The starting design is a nanobody of 119 residues directed at a HicA family toxin of a type II toxin-antitoxin system from Prevotella intermedia.

Target: MFAYMWHLCYLCIVDKTKEFFKFMKYNQLYKELRKAGCLLTQHGAEHDEWSNPSTGAKIRIPRHGSHEVKTGLLKKIYKVLLGQ

Starting nanobody: EVQLLESGGGLVQPGGSLRLSCAASGRISSDFLLAWFRQAPGKERELVSEIDSDGDIDYADSVKGRFTISRDNSKNTLYLQMNSLKPEDTAVYYCNALDLSGDRLQDYWGQGTLVTVSS

The two are predicted to dock like this:
């Protein structure tokens, strides 16, 4: 019984990690970028500039707070700003 | 518009404590992300701690267990209790408020307060 419950908890943790990336909202992305050392550096009409001052990397990110970030864009942002 | 003013910085010996305050003027809504940043000489500004609208708190690894962020909504004030201070904590400390309401994404910064940890 306990081994079965442990396996269920492990699978739930893995599934939540995948869903976190699938369903990350822009407001959560902004929080994660700040934790990683990036800062909002310039406002635009519908996009804002985010910068990593440690590397000088910059990217423009849509200002859509409550919307979900598409996975492709999310991967690009992490690669550009954080080398991931 | 929000204006932020930090206070409580000073000179303290290693192992000592300080409490920073950040008084806010203007509208602070529940959708603001409130934070402390610091910048040591010759280094980049770094996040020290933040508290979101749900009360979720994050700390930089270098300050976990030593620093405590808190807020007092009745006084419109953000605090940072700094214990067990080390020379590496020497920096200008900045209060920050990030307005996430209505897709505004507007941040506000204080002028900073200097903390020096030295024997």
């Amino acid at each position: 019984m306990f081994a079965y419950m442990w396996h269920l908890c492990y699978l739930c943790i893995v599934d939540k990690t995948k869903e976190f990336f699938k369903f990350m909202k822009y407001n959560q992305l902004y929080k994660e970028l700040r934790k990683a050392g990036c800062l909002l550096t310039q406002h635009g009409a519908e996009h804002d500039e985010w910068s990593n001052p440690s590397t000088g990397a910059k990217i423009r990110i849509p200002r859509h707070g409550s919307h979900e970030v598409k996975t492709g864009l999310l991967k690009k942002i992490y690669k550009v700003l954080l080398g991931q | 518009e929000v204006q932020l003013l930090e206070s409580g910085g000073g000179l303290v010996q290693p192992g000592g404590s300080l409490r920073l305050s950040c008084a806010a003027s203007g509208r602070i809504s529940s959708d603001f992300l409130l934070a402390w940043f610091r910048q040591a000489p010759g280094k980049e500004r770094e996040l020290v701690s933040e508290i979101d609208s749900d009360g979720d708190i994050d700390y930089a690894d270098s300050v976990k267990g030593r620093f405590t962020i808190s807020r007092d909504n009745s006084k419109n004030t953000l605090y940072l209790q700094m214990n067990s201070l080390k020379p590496e904590d020497t920096a200008v400390y900045y209060c920050n408020a990030l307005d996430l309401s209505g897709d505004r994404l507007q941040d506000y910064w204080g002028q900073g307060t200097l903390v020096t940890v030295s024997s």

Numbering runs sequentially along each chain, without an antibody scheme. None of these binders has been made or assayed, and every structure and binding effect is a prediction.

The nanobody sits against a basic helix of the target. Target Arg34 forms a salt bridge with binder Glu50 and a hydrogen bond with Asn96, and lies against Leu33, Phe37 and Leu98. Binder Asp52 pairs with target Lys31, and Asp58 with Lys35. From the framework, Phe37 also touches target Leu39, Glu44 meets Pro53, and Leu47 meets Lys35. In CDR3, Leu100 rests on target Asn27, Leu105 on Tyr30, Leu40 and Arg63, and Asp103 on the loop bearing His64 and Gly65.

Each step is compared with the reference, the best design up to that point.

## Step 1: Asp103

The substitution D103T is inferior by the score. In the reference, Asp103 lies against target His64 and hydrogen-bonds to the backbone of Gly65. With threonine, the model cannot place the binder confidently. A branched, neutral side chain probably fits this loop less well than the short carboxylate.

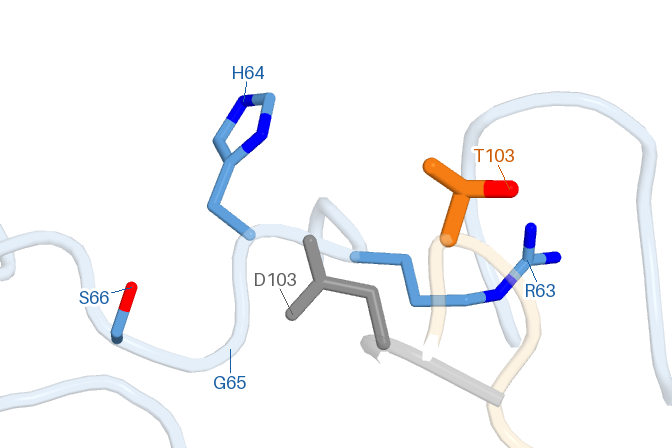
D103T near target Arg63, His64, Gly65 and Ser66, with the old side chain gray, the new one orange and target residues blue. Here and below, any dashes link polar atoms that lie close in one sampled model; some don't hold up in repeat predictions, and the text doesn't count them.

## Step 2: Asp58

D58F, in CDR2, is computed to be favorable and enters the reference. Aspartate both touches target Lys35 and forms a salt bridge with it; phenylalanine keeps only the packing. A ring laid against lysine's hydrocarbon stem may be worth more than an ion pair competing with water.

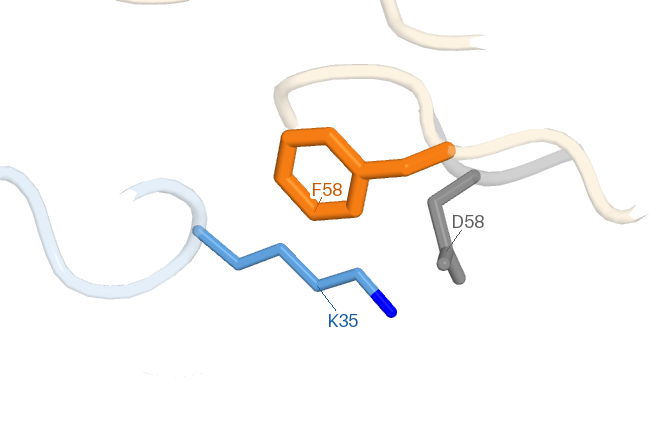
D58F beside target Lys35.

## Step 3: Leu100

With L100P, the binder is far less likely to bind, by the model. In the current reference, Leu100 lies against target Asn27 and Lys31, and its backbone hydrogen-bonds to Asn27. The variant has no reliable placement. Proline restricts the backbone and lacks an amide hydrogen, which may disturb this arrangement.

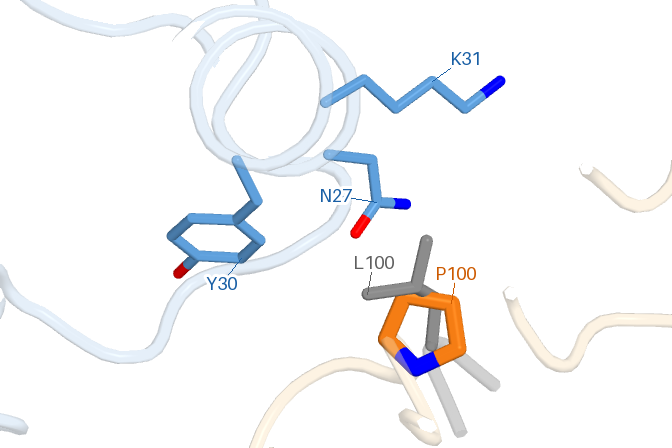
L100P near target Asn27, Tyr30 and Lys31.

## Step 4: Leu100

L100G is computed to be strongly unfavorable, and the binding geometry is again uncertain. Glycine could still make the backbone hydrogen bond, but has no side chain to cover target Asn27 and Lys31. Lost packing and a looser loop are both plausible causes.

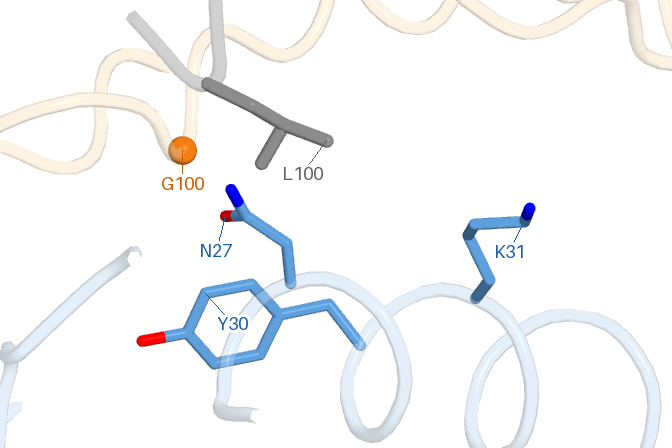
L100G near target Asn27, Tyr30 and Lys31.

## Step 5: Leu100 and Leu105

The pair L100Q and L105F is far inferior by the score, with no dependable model of the complex. Glutamine puts a polar group against the helix. Phenylalanine enlarges a residue fitted among target Tyr30, Leu40, Trp50 and Arg63. Either could be responsible.

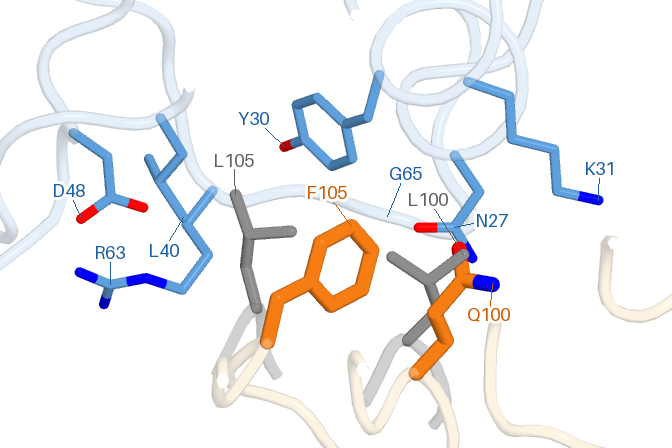
L100Q and L105F, laid onto the earlier design's pose, near target Asn27, Tyr30, Lys31, Leu40 and Arg63.

## Step 6: Leu98

L98V makes binding much less likely, by the model, and leaves the binder's position unresolved. Leu98 rests against target Arg34, the residue held by binder Glu50 and Asn96. Valine is also nonpolar, but is shorter and branches nearer the backbone, so reach and shape appear to matter.

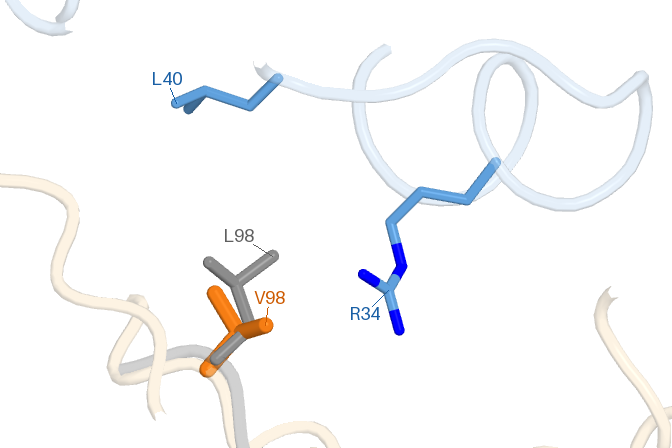
L98V near target Arg34 and Leu40.

## Step 7: Asp103 and Arg104

Together, D103E and R104Y are computed to be highly unfavorable. Glutamate lengthens the side chain that meets target His64 and Gly65, while tyrosine replaces an arginine that only grazes Arg63. No convincing arrangement emerges, and the two effects cannot be separated.

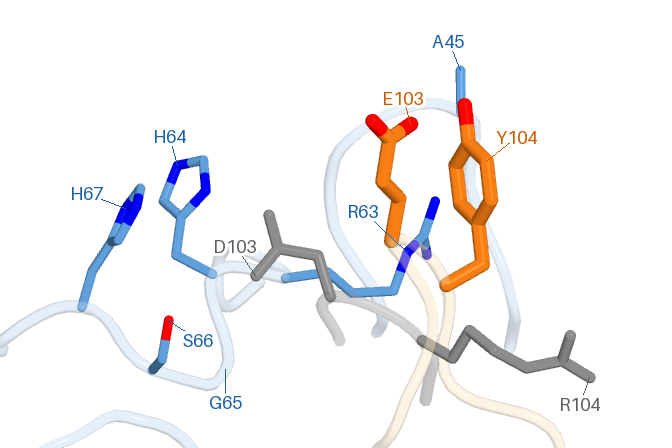
D103E and R104Y near target Arg63, His64, Gly65, Ser66 and His67.

## Step 8: Leu105

By the score, L105E is greatly inferior, and its placement is unreliable. Leucine occupies a largely nonpolar patch formed by target Tyr30, Leu40, Trp50 and Arg63. Although the arginine offers a positive charge, burying a carboxylate here probably costs more than pairing could repay.

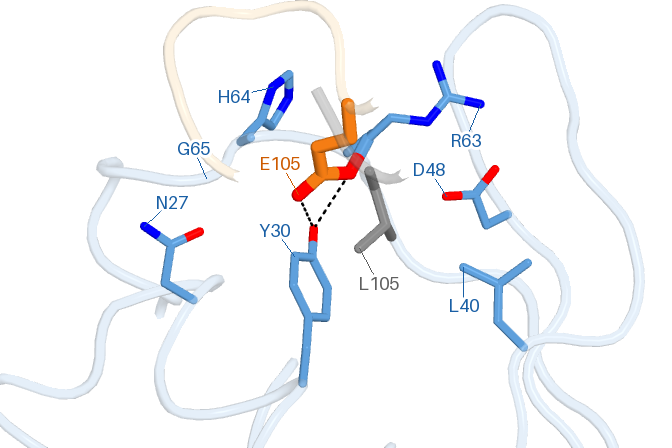
L105E near target Tyr30, Leu40, Asp48 and Arg63.

## Step 9: Leu98

L98Y is much less likely to bind, by the model. Leucine's contact with target Arg34 gives way to a complex that cannot be modelled with confidence. Since both valine and tyrosine fare badly, the space beside the arginine seems closely matched to leucine.

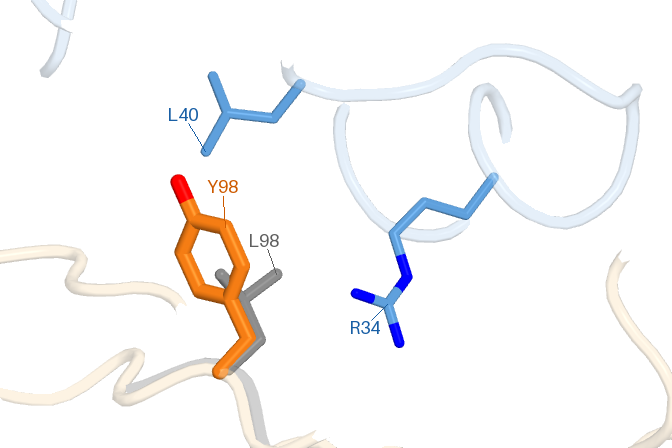
L98Y, laid onto the earlier design's pose, near target Arg34 and Leu40.

## Step 10: Ile28 and Arg104

The combination of I28T and R104S is superior by the score, and both are carried forward. Position 28, in CDR1, makes no persistent target contact with either residue, and serine at 104 only brushes target Arg63, as arginine did. Binder Leu47 loses its contact with Lys35. These contacts do not explain the gain. Removing a positive charge near Arg63 might help, but neither substitution is tried alone.

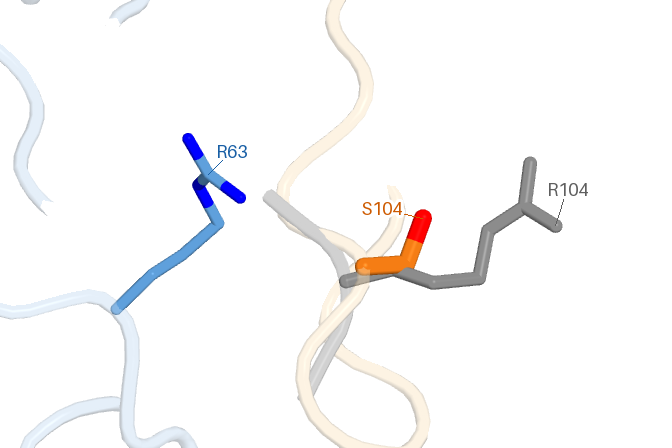
R104S beside target Arg63.

## Step 11: Asp107

D107N, in CDR3, is computed to be favorable and joins the reference. Aspartate skims target Leu40 and His43, whereas asparagine skims Arg34 and Leu40. Binder Leu33, which had slipped from Arg34, packs against it again. A neutral amide may sit more easily beside nonpolar Leu40, though such light contacts make this tentative.

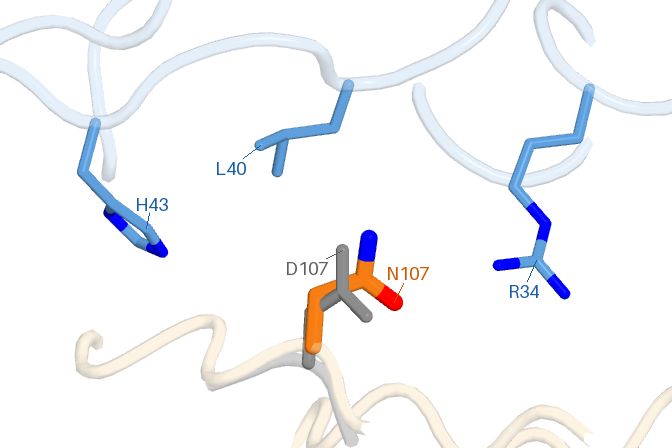
D107N near target Arg34, Leu40 and His43.

## Step 12: Phe58

F58Y is about level by the score, so phenylalanine stays. Both rings lie against target Lys35, suggesting that the hydroxyl adds little. Binder Leu33 loses contact with Arg34, and Leu100 with Lys31, without evident cost.

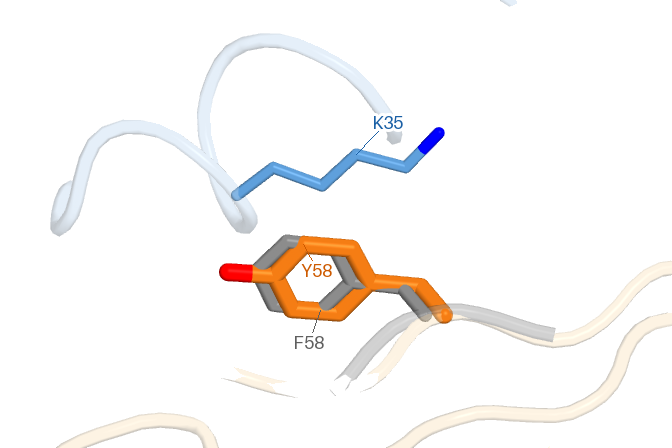
F58Y beside target Lys35.

## Step 13: Gln106

Q106R is computed to be essentially neutral and is not kept. Glutamine and arginine alike only graze target His43, while binder Leu47 regains contact with Lys35. This CDR3 position seems peripheral enough to accept a charge.

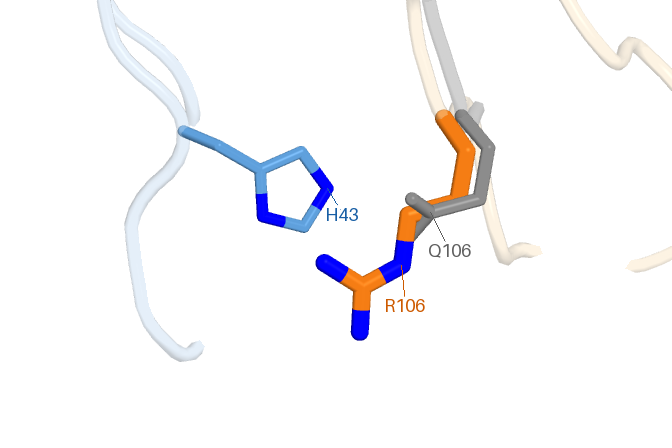
Q106R beside target His43.

## Step 14: Ser104

The S104Y variant is less likely to bind, by the model. Serine and tyrosine both make only glancing contact with target His43 and Arg63, so the contacts offer no explanation. A bulky residue may alter the loop between binder Asp103 and Leu105.

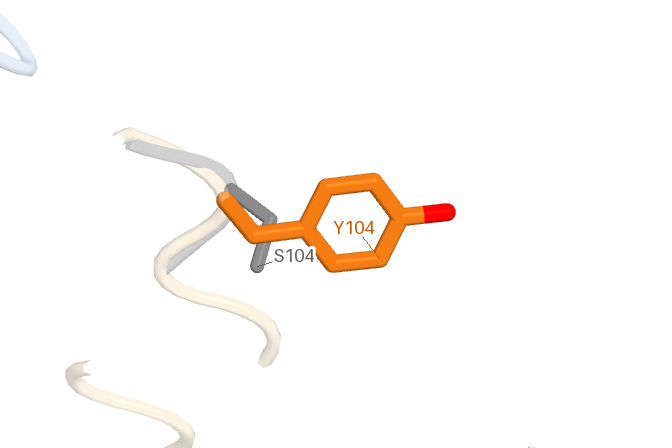
S104Y, with no target residue close enough to be drawn.

## Step 15: Leu33 and Leu98

L33R combined with L98N is far inferior by the score, and no trustworthy pose results. Both leucines flank target Arg34. Arginine in CDR1 would bring like charges together, and asparagine would remove nonpolar cover. Position 98 is already sensitive, so the effect of L33R itself remains unknown.

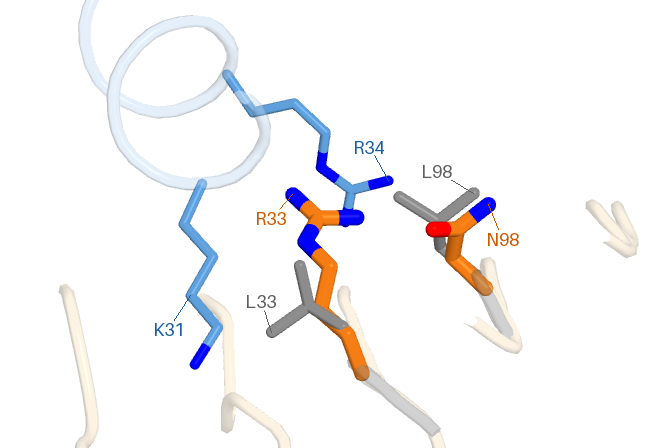
L33R and L98N, laid onto the earlier design's pose, near target Lys31 and Arg34.

## Step 16: Leu100

L100F is computed to be strongly unfavorable. The ring keeps contact with target Asn27 and Lys31 and adds Tyr30, but the backbone hydrogen bond to Asn27 disappears, as does binder Leu33's packing on Arg34. The larger side chain may displace the loop, so touching more of the target need not mean a better fit.

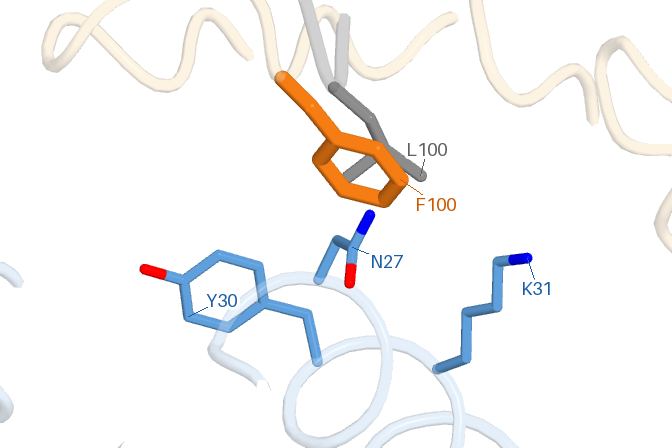
L100F against target Asn27, Tyr30 and Lys31.

## Step 17: Asp103

After D103P, binding is far less likely, by the model. Aspartate in this reference lies against target Arg63 and His64 and bonds to the Gly65 backbone. Proline gives up all of this for a backbone hydrogen bond to Arg63, apparently a poor exchange.

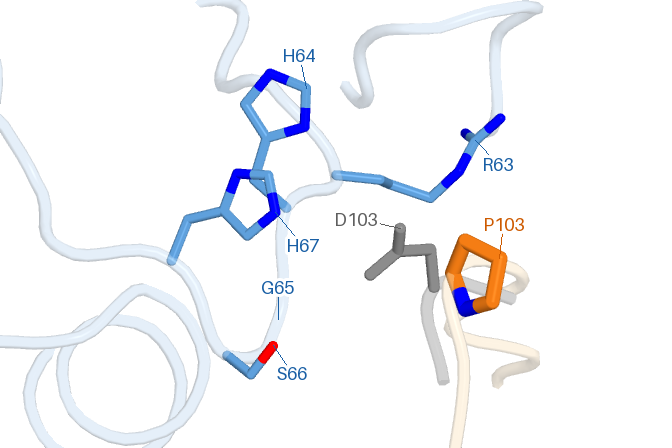
D103P near target Arg63, His64 and Gly65.

## Step 18: Asp103 and Leu105

The double substitution D103E and L105G is inferior by the score. Glutamate trades aspartate's contacts for a backbone hydrogen bond to target Arg63. Glycine loses leucine's packing on Tyr30, Leu40 and Arg63 and its backbone bond to His43, merely brushing His43, Asp48 and Arg63.

Contacts shift elsewhere too: binder Leu33 meets target Lys31, Gln106 meets His43 and Asn107 meets Leu40, while Leu98 leaves Arg34 and Leu100 leaves Lys31. The rearrangement does not seem to make up the losses, and neither substitution can be singled out.

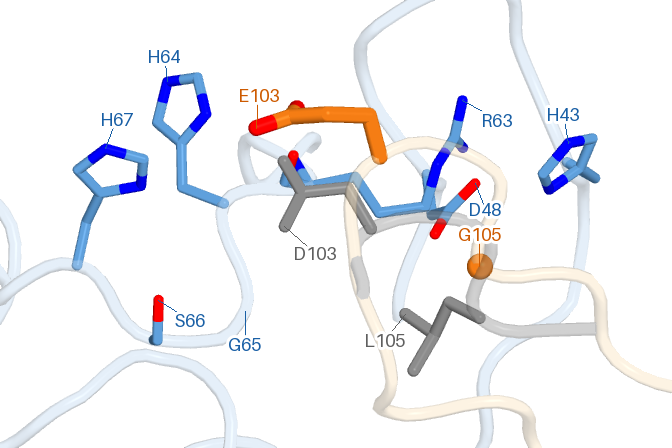
D103E and L105G near target His43, Asp48, Arg63, His64 and Gly65.

## Step 19: Leu98 and Asn107

L98Q with N107F is computed to be highly unfavorable, and the binder's location becomes uncertain. Glutamine replaces the leucine against target Arg34, and phenylalanine adds bulk where asparagine only skims Arg34 and Leu40. Losing Leu98 could suffice, but the ring's contribution is not isolated.

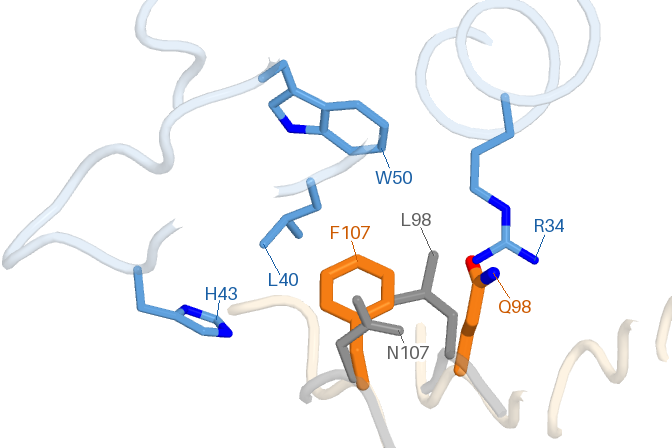
L98Q and N107F, laid onto the earlier design's pose, near target Arg34, Leu40, His43 and Trp50.

## The resulting design

The best design is the reference from step 11, carrying I28T, D58F, R104S and D107N. It is far superior to the start by the score, and its interface is modelled with confidence.

Final nanobody: EVQLLESGGGLVQPGGSLRLSCAASGRTSSDFLLAWFRQAPGKERELVSEIDSDGDIFYADSVKGRFTISRDNSKNTLYLQMNSLKPEDTAVYYCNALDLSGDSLQNYWGQGTLVTVSS

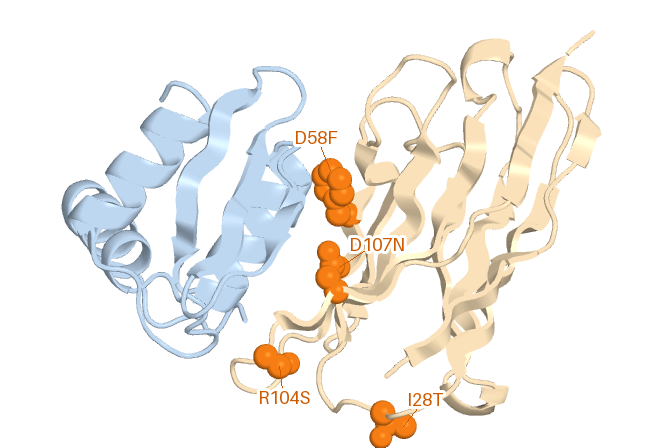
The final complex, with the target pale blue, the binder pale orange and side chains that differ from the start as orange spheres.

The predictions favor a binder that encloses target Arg34 with both polar and nonpolar groups. Glu50 and Asn96 supply the polar partners, while Leu33, Phe37, Leu47 and Leu98 supply the packing, and Asp52 pairs with target Lys31. Of these, only Leu98 is varied alone, so the others' importance is inferred from the structure.

In CDR3, the model prefers leucine at 98 against Arg34, at 100 against Asn27 and Lys31, and at 105 against Tyr30, Leu40 and Arg63, with aspartate at 103 reaching the Gly65 backbone. Against Lys35, it favors an aromatic ring at 58, either phenylalanine or tyrosine. At the margins, asparagine is preferred to aspartate at 107 and serine to tyrosine at 104, while 106 accepts glutamine or arginine.

The changes to avoid, by these predictions, are resizing the leucines at 98 and 100, placing proline at 100 or 103, and putting a carboxylate into the nonpolar patch at 105.